The target was a DUF3883 domain-containing protein from Bacillaceae.

Target sequence: MRSFKEDGSPLYLEVKTTKGGINSDFFISPNELAFSEEHSNSYQLIRVYEYNSATNSGKFYKVEGNLNKKLNLRSVQYSARF

Starting minibinder: NNYSEEQLMRMMVGLAARDMQRHGMSPPASPEAAERVINAVREDAQEMVREGKVTQKQADRITQMARNFIYSLMQ

In silico complex, binder last:
Amino acid sequence: MRSFKEDGSPLYLEVKTTKGGINSDFFISPNELAFSEEHSNSYQLIRVYEYNSATNSGKFYKVEGNLNKKLNLRSVQYSARF
Amino acid sequence: NNYSEEQLMRMMVGLAARDMQRHGMSPPASPEAAERVINAVREDAQEMVREGKVTQKQADRITQMARNFIYSLMQ
């Protein structure tokens, strides 16, 4: 989601949700990582956890900037070819 | 513009997070502060109606979701 800060500079928001707890894992694509590196001064990931869709209740934390620097990442998939 | 409930929720969370940040709160510390953030989300959703991005019904749903979510953060 593209938006703007109060000073008019861009703000890029990505929202990921889970019904699970604060320590549950989530997935990030290579494109999302690259985008966060490219726009590190304008990118925020909003992680909503313990979300209940019937009541719209939940909690969240923010991760700002380059996701590769801010998160502990583990590879879970490989593309392969000859 | 036919958004699912989950898509409307994601829009709501983005607006709520931005508006809480603009008001220097996360989460609001009082019902008065919560109502200021909820009203900011409502105004943002109404602007989306004027821009043709969502219907009035969808904007009303976003506002209701925001009320529930923001008060849940205060628990």
């Amino acid at each position: 989601m593209r938006s703007f800060k109060e000073d008019g500079s861009p703000l890029y928001l990505e929202v990921k949700t889970t019904k699970g707890g604060i320590n549950s894992d989530f997935f990030i694509s290579p494109n999302e990582l690259a985008f966060s590196e490219e726009h590190s001064n304008s990118y925020q990931l909003i992680r909503v956890y313990e979300y209940n869709s019937a009541t719209n209740s939940g909690k969240f934390y923010k991760v700002e900037g380059n996701l590769n620097k801010k998160l502990n990442l583990r590879s879970v998939q490989y593309s392969a070819r000859f | 513009n036919n958004y699912s409930e989950e898509q409307l929720m994601r829009m709501m969370v983005g607006l709520a997070a931005r508006d809480m940040q603009r008001h220097g709160m996360s989460p609001p510390a009082s019902p008065e502060a919560a109502e200021r953030v909820i009203n900011a989300v409502r105004e943002d959703a109404q602007e989306m109606v004027r821009e043709g991005k969502v219907t009035q019904k969808q904007a009303d749903r976003i506002t209701q979701m925001a009320r529930n979510f923001i008060y849940s953060l205060m628990q």

All structures and binding outcomes described here were predicted from modelled complexes, and none was measured.

The first step, S26E in a binder loop, scored above the starting design. The serine had only grazed target F60, and the glutamate made no persistent contact with the target, so the contacts did not explain the gain. This variant became the parent, the design on which the next mutation was made.

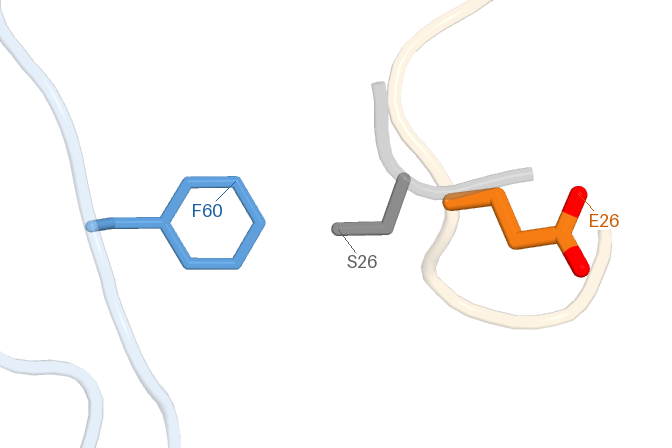
S26E beside target F60, with the old side chain in gray, the new one in orange and the target in blue. Here and below, any dashes link polar atoms that lie close in one sampled model; the discussion ignores those that don't recur across predictions.

With Q21A, in the binder's first helix, the modelled interface improved. The glutamine had rested on target L11 and hydrogen-bonded to target Q44, whereas the alanine lay against target L13. Binder H23 and the backbone of binder G24 gained hydrogen bonds to target E6 and K62, respectively, although binder V13 and N68 lost contacts. The smaller side chain may have let the neighbouring loop settle closer. The mutation was kept.

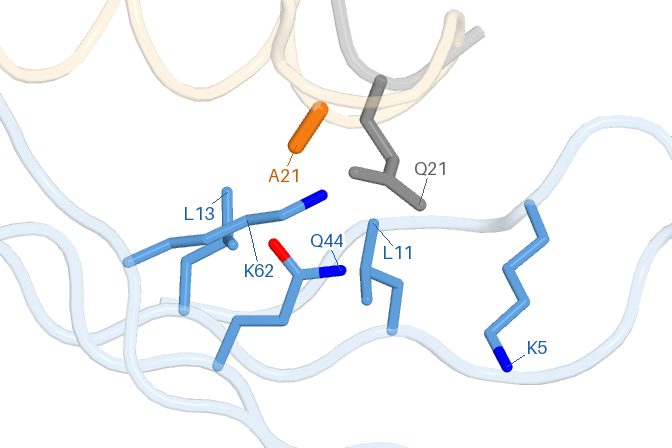
Q21A among target K5, L11, L13, Q44 and K62.

R22V, one position along, scored below the parent. The arginine had brushed target S3, F4, E6 and L11, and valine retained only light contact with F4 and E6. The new hydrogen bonds from binder H23 and G24 disappeared, suggesting that a lightly engaged residue could still influence its neighbours.

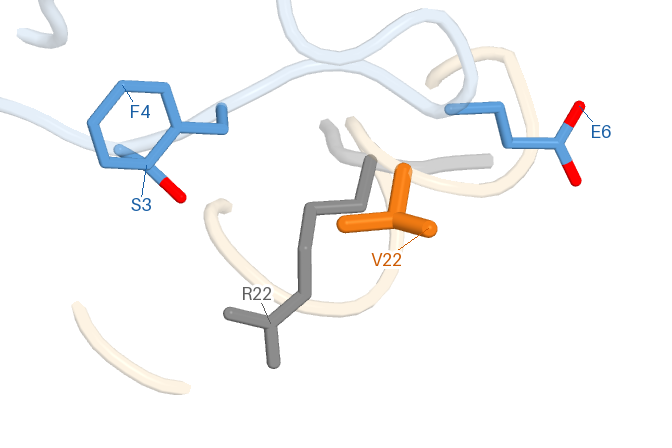
R22V with target S3, F4 and E6.

The next step introduced M9W into the first helix, and the modelled interface deteriorated sharply. The methionine had fitted against target T17 and Y51. The variant could not be placed reliably on the target, perhaps because a rigid indole ring did not fit where a flexible chain had.

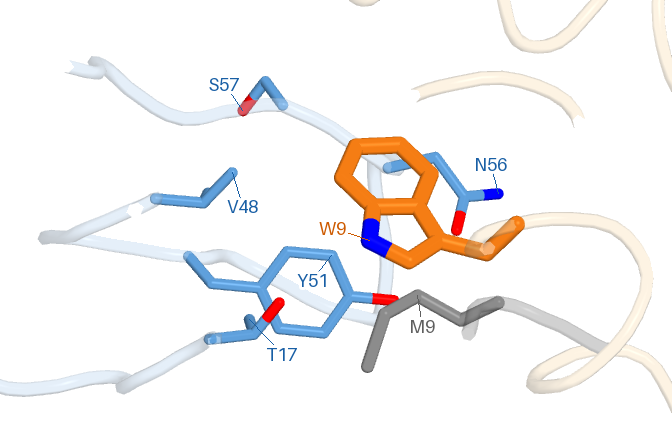
M9W near target T17, V48 and Y51.

In the third helix, L73M scored far below the parent. Both side chains lay against target F60, but binder F69 lost its contact with target Y51 and its backbone hydrogen bond with target N56, while binder S72 lost its bond to the backbone of target G58. A seemingly conservative exchange had apparently shifted the seating of the helix.

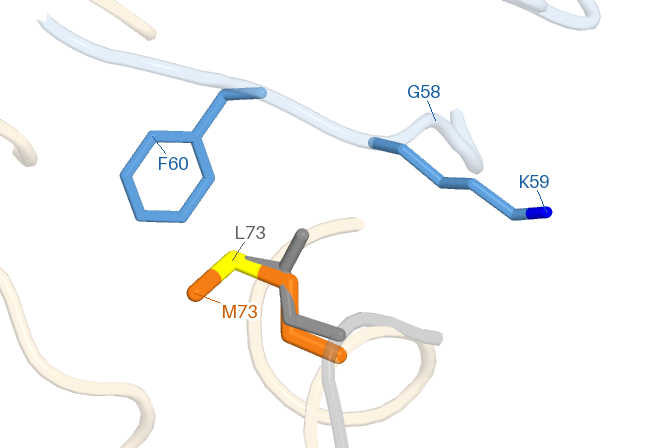
L73M alongside target G58, K59 and F60.

M65K, in the same helix, also fell far below the parent. Lysine leaned on target N56 as methionine had, but brought a charge that may have been costly to shield from water. Farther away, binder H23 and G24 lost their hydrogen bonds, and a new salt bridge between binder E26 and target K62 evidently did not compensate.

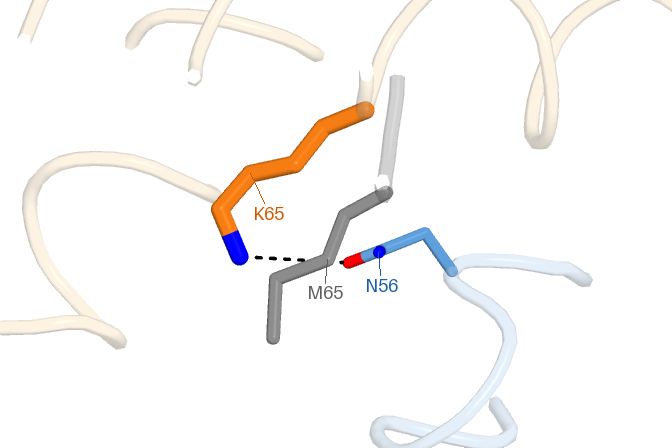
M65K next to target N56.

The modelled interface deteriorated with the loop mutation M25F. Phenylalanine met the same target residues as methionine, namely I46, F60 and K62. The contacts alone gave no reason for the loss, though a flat ring may have followed this surface less closely than a pliable chain.

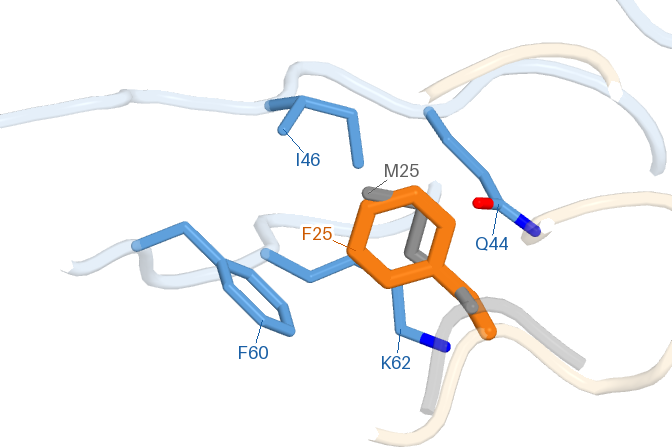
M25F with target Q44, I46, F60 and K62.

M65I scored below the parent. Isoleucine preserved the contact with target N56, and binder R61 and N68 gained hydrogen bonds to that residue, but binder R18, A21 and G24 each lost an interaction. Nonpolar character alone seemed insufficient at position 65, possibly because isoleucine branches near the backbone and lacks methionine's reach.

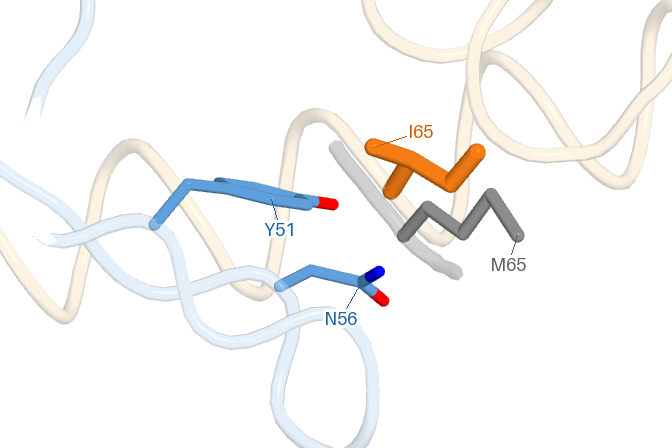
M65I beside target N56.

When R22W was introduced, the modelled interface deteriorated markedly. Tryptophan pressed against target F4, K5 and E6, a stretch that arginine had only skimmed. Meanwhile binder A21 parted from target L13, and binder H23 lost its hydrogen bond to target E6. The added local contact may have come at the expense of the surrounding fit.

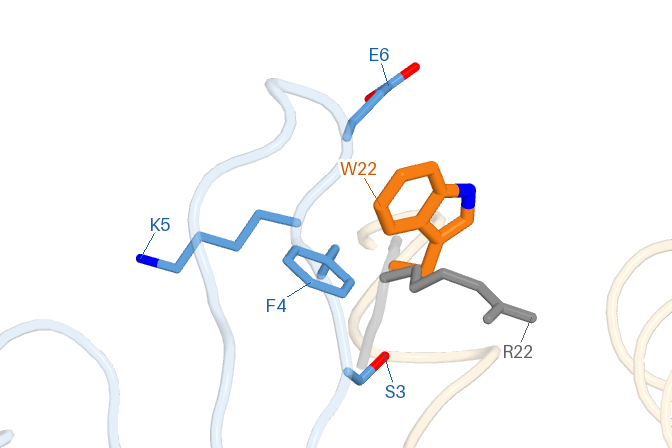
R22W along target S3, F4, K5 and E6.

V13L, in the first helix, scored above the parent. Valine had contacted target V48, while the longer leucine reached target T17 and Y51, taking over the T17 contact from binder M9. Binder R18 gained a backbone hydrogen bond to target S3, binder R22 settled onto target F4, and binder E26 formed a salt bridge with target K62, although binder A21 and H23 lost contacts. One extra carbon seemed to have reseated the helix favorably. The parent now carried S26E, Q21A and V13L.

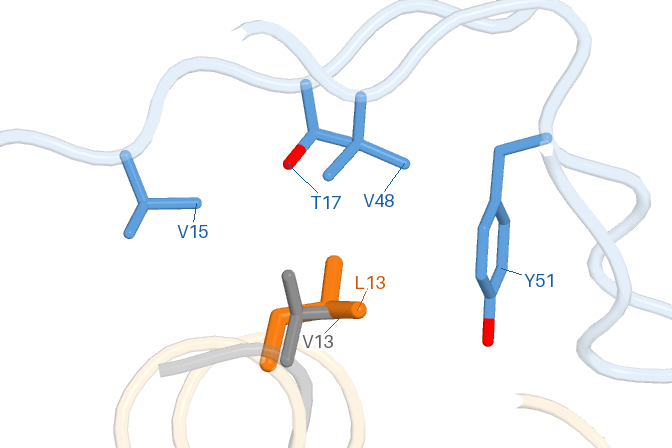
V13L among target V15, T17, V48 and Y51.

Repeated on this new parent, M65K scored far below it. The contact with target N56 again survived, but binder R18 and G24 lost backbone hydrogen bonds and binder M20 left target F60. The same result in two backgrounds strengthened the inference that lysine itself was poorly suited to the site.

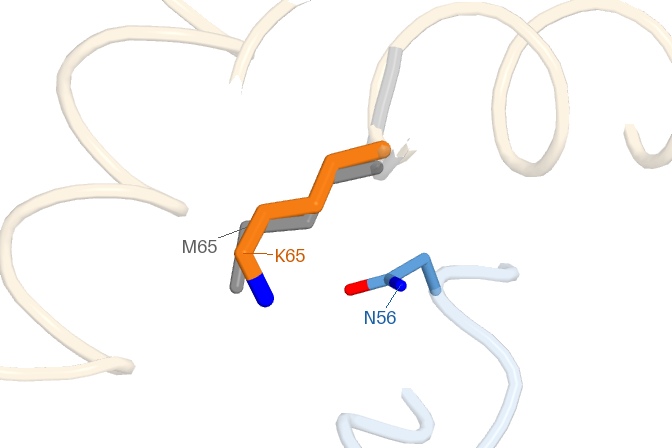
M65K shown with target N56.

The following step, M65N, made the modelled interface deteriorate steeply. Asparagine stayed against target N56 and even added a hydrogen bond to it, while binder R18 lost its backbone bond to target S3. An amide gives up bonds to water on entering an interface, and the new bond may not have repaid that cost.

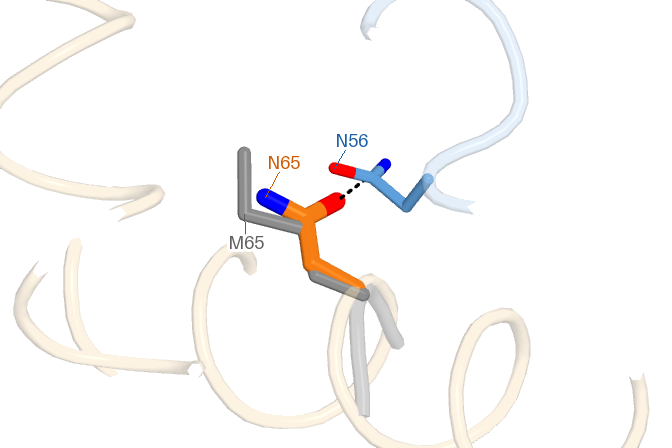
M65N and target N56.

A17N, in the first helix, scored far below the parent. The alanine had made only glancing contact with target L13 and V15, and the variant yielded no dependable binding geometry. A larger, polar side chain was probably hard to accommodate opposite these nonpolar strand residues.

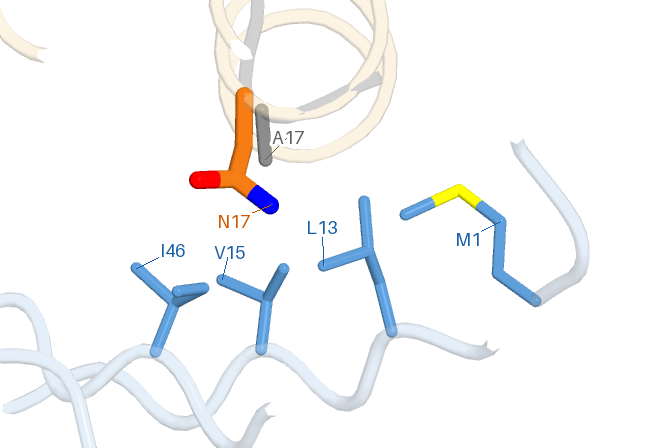
A17N overlaid on the parent's pose, with target M1, L13, V15 and I46.

In the loop, P27Q caused the modelled interface to deteriorate greatly. Glutamine kept proline's contact with target F60, but binder R18, R22 and G24 lost interactions, and binder E26 came close to the similarly charged target E64. Proline's ring restricts the backbone and may have held the loop in a productive shape.

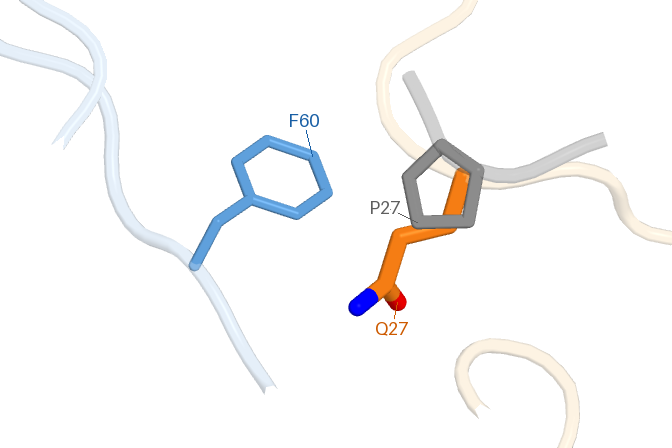
P27Q beside target F60.

R61M, in the third helix, scored below the parent. Arginine had just reached target N56, and methionine had no lasting contact with the target. So faint a contact explained little, although the loss of a charge at the rim of the interface may have mattered.

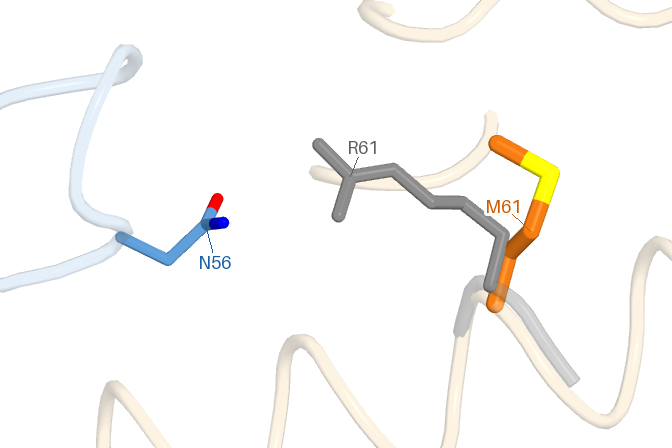
R61M near target N56.

M25W left the design scoring far below the parent. Tryptophan still covered target I46, F60 and K62, but the backbone hydrogen bond from this position to K62 was gone. So were the salt bridge of binder E26 and interactions of binder R18 and R22. Taken with M25F, this suggested that larger rings were progressively harder to fit.

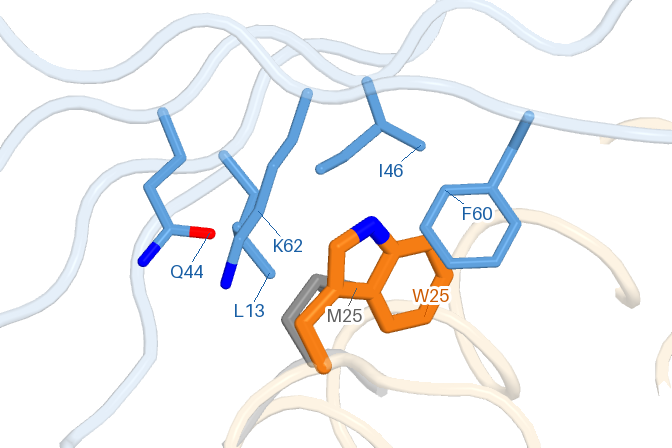
M25W among target L13, Q44, I46, F60 and K62.

The modelled interface deteriorated severely with S72D, in the third helix. Serine had nestled against target S57 and hydrogen-bonded to the backbone of target G58, whereas the variant's placement was uncertain. Aspartate is larger, charged and normally unable to donate a hydrogen bond, any of which could have spoiled so close an approach.

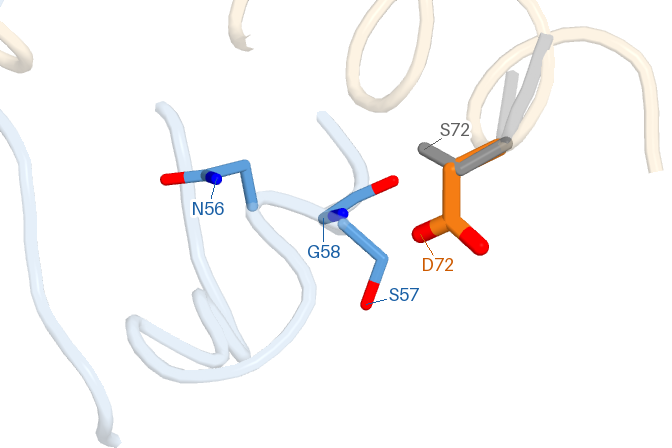
S72D overlaid on the parent's pose, with target N56, S57 and G58.

R22W, now made in the presence of V13L, scored below the parent. Tryptophan rested on target F4 as arginine had, but the hydrogen bond between the two backbones was lost, along with that from binder G24 to target K62. As with the earlier mutations here, a hydrophobic replacement appeared to unsettle nearby polar interactions.

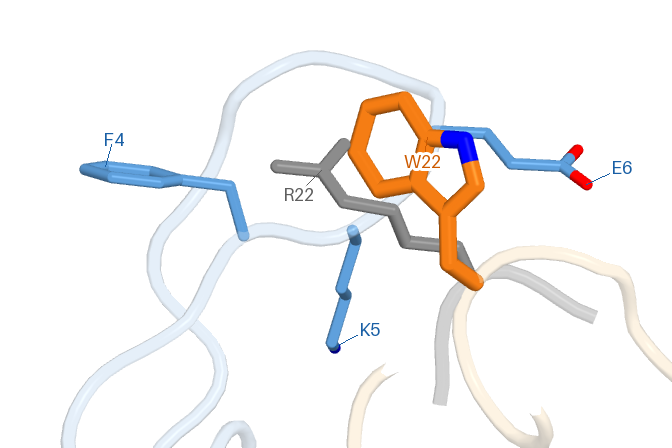
R22W with target F4, K5 and E6.

The best design overall combined V13L, Q21A and S26E, and scored far above the starting minibinder with a confidently predicted interface.

Final sequence: NNYSEEQLMRMMLGLAARDMARHGMEPPASPEAAERVINAVREDAQEMVREGKVTQKQADRITQMARNFIYSLMQ

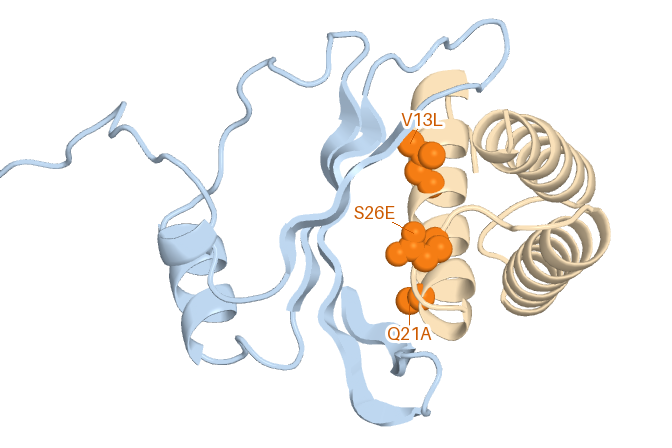
The final complex, with the target in pale blue, the binder in pale orange and the side chains changed by V13L, Q21A and S26E as orange spheres.

The predictions favored a binder that laid closely fitted nonpolar side chains across the target's strands and adjoining loops. In the first helix, this meant methionine at position 9 and leucine at 13 against target Y51, with small alanines at 17 and 21. Binder M20, M25, P27 and L73 gathered around target F60. In the third helix, unbranched, nonpolar M65 met target N56, aromatic F69 spanned target V48, Y51, N56 and G58, and the small hydroxyl of S72 reached the target backbone. Binder M20 and F69 were never varied, so their roles rested on contacts alone.

Around this core, the predictions favored arginine at binder position 22, glutamate at 26 near target K62, and backbone hydrogen bonds to target S3, F4, N56 and K62. They disfavored bulky aromatic rings at binder positions 9, 22 and 25, asparagine at 17 or 65, and the charges tried at 65 and 72. Replacing binder P27, R61 or L73 was also costly. An added contact or hydrogen bond did not ensure better predicted binding, particularly when the surrounding interactions were lost to make it.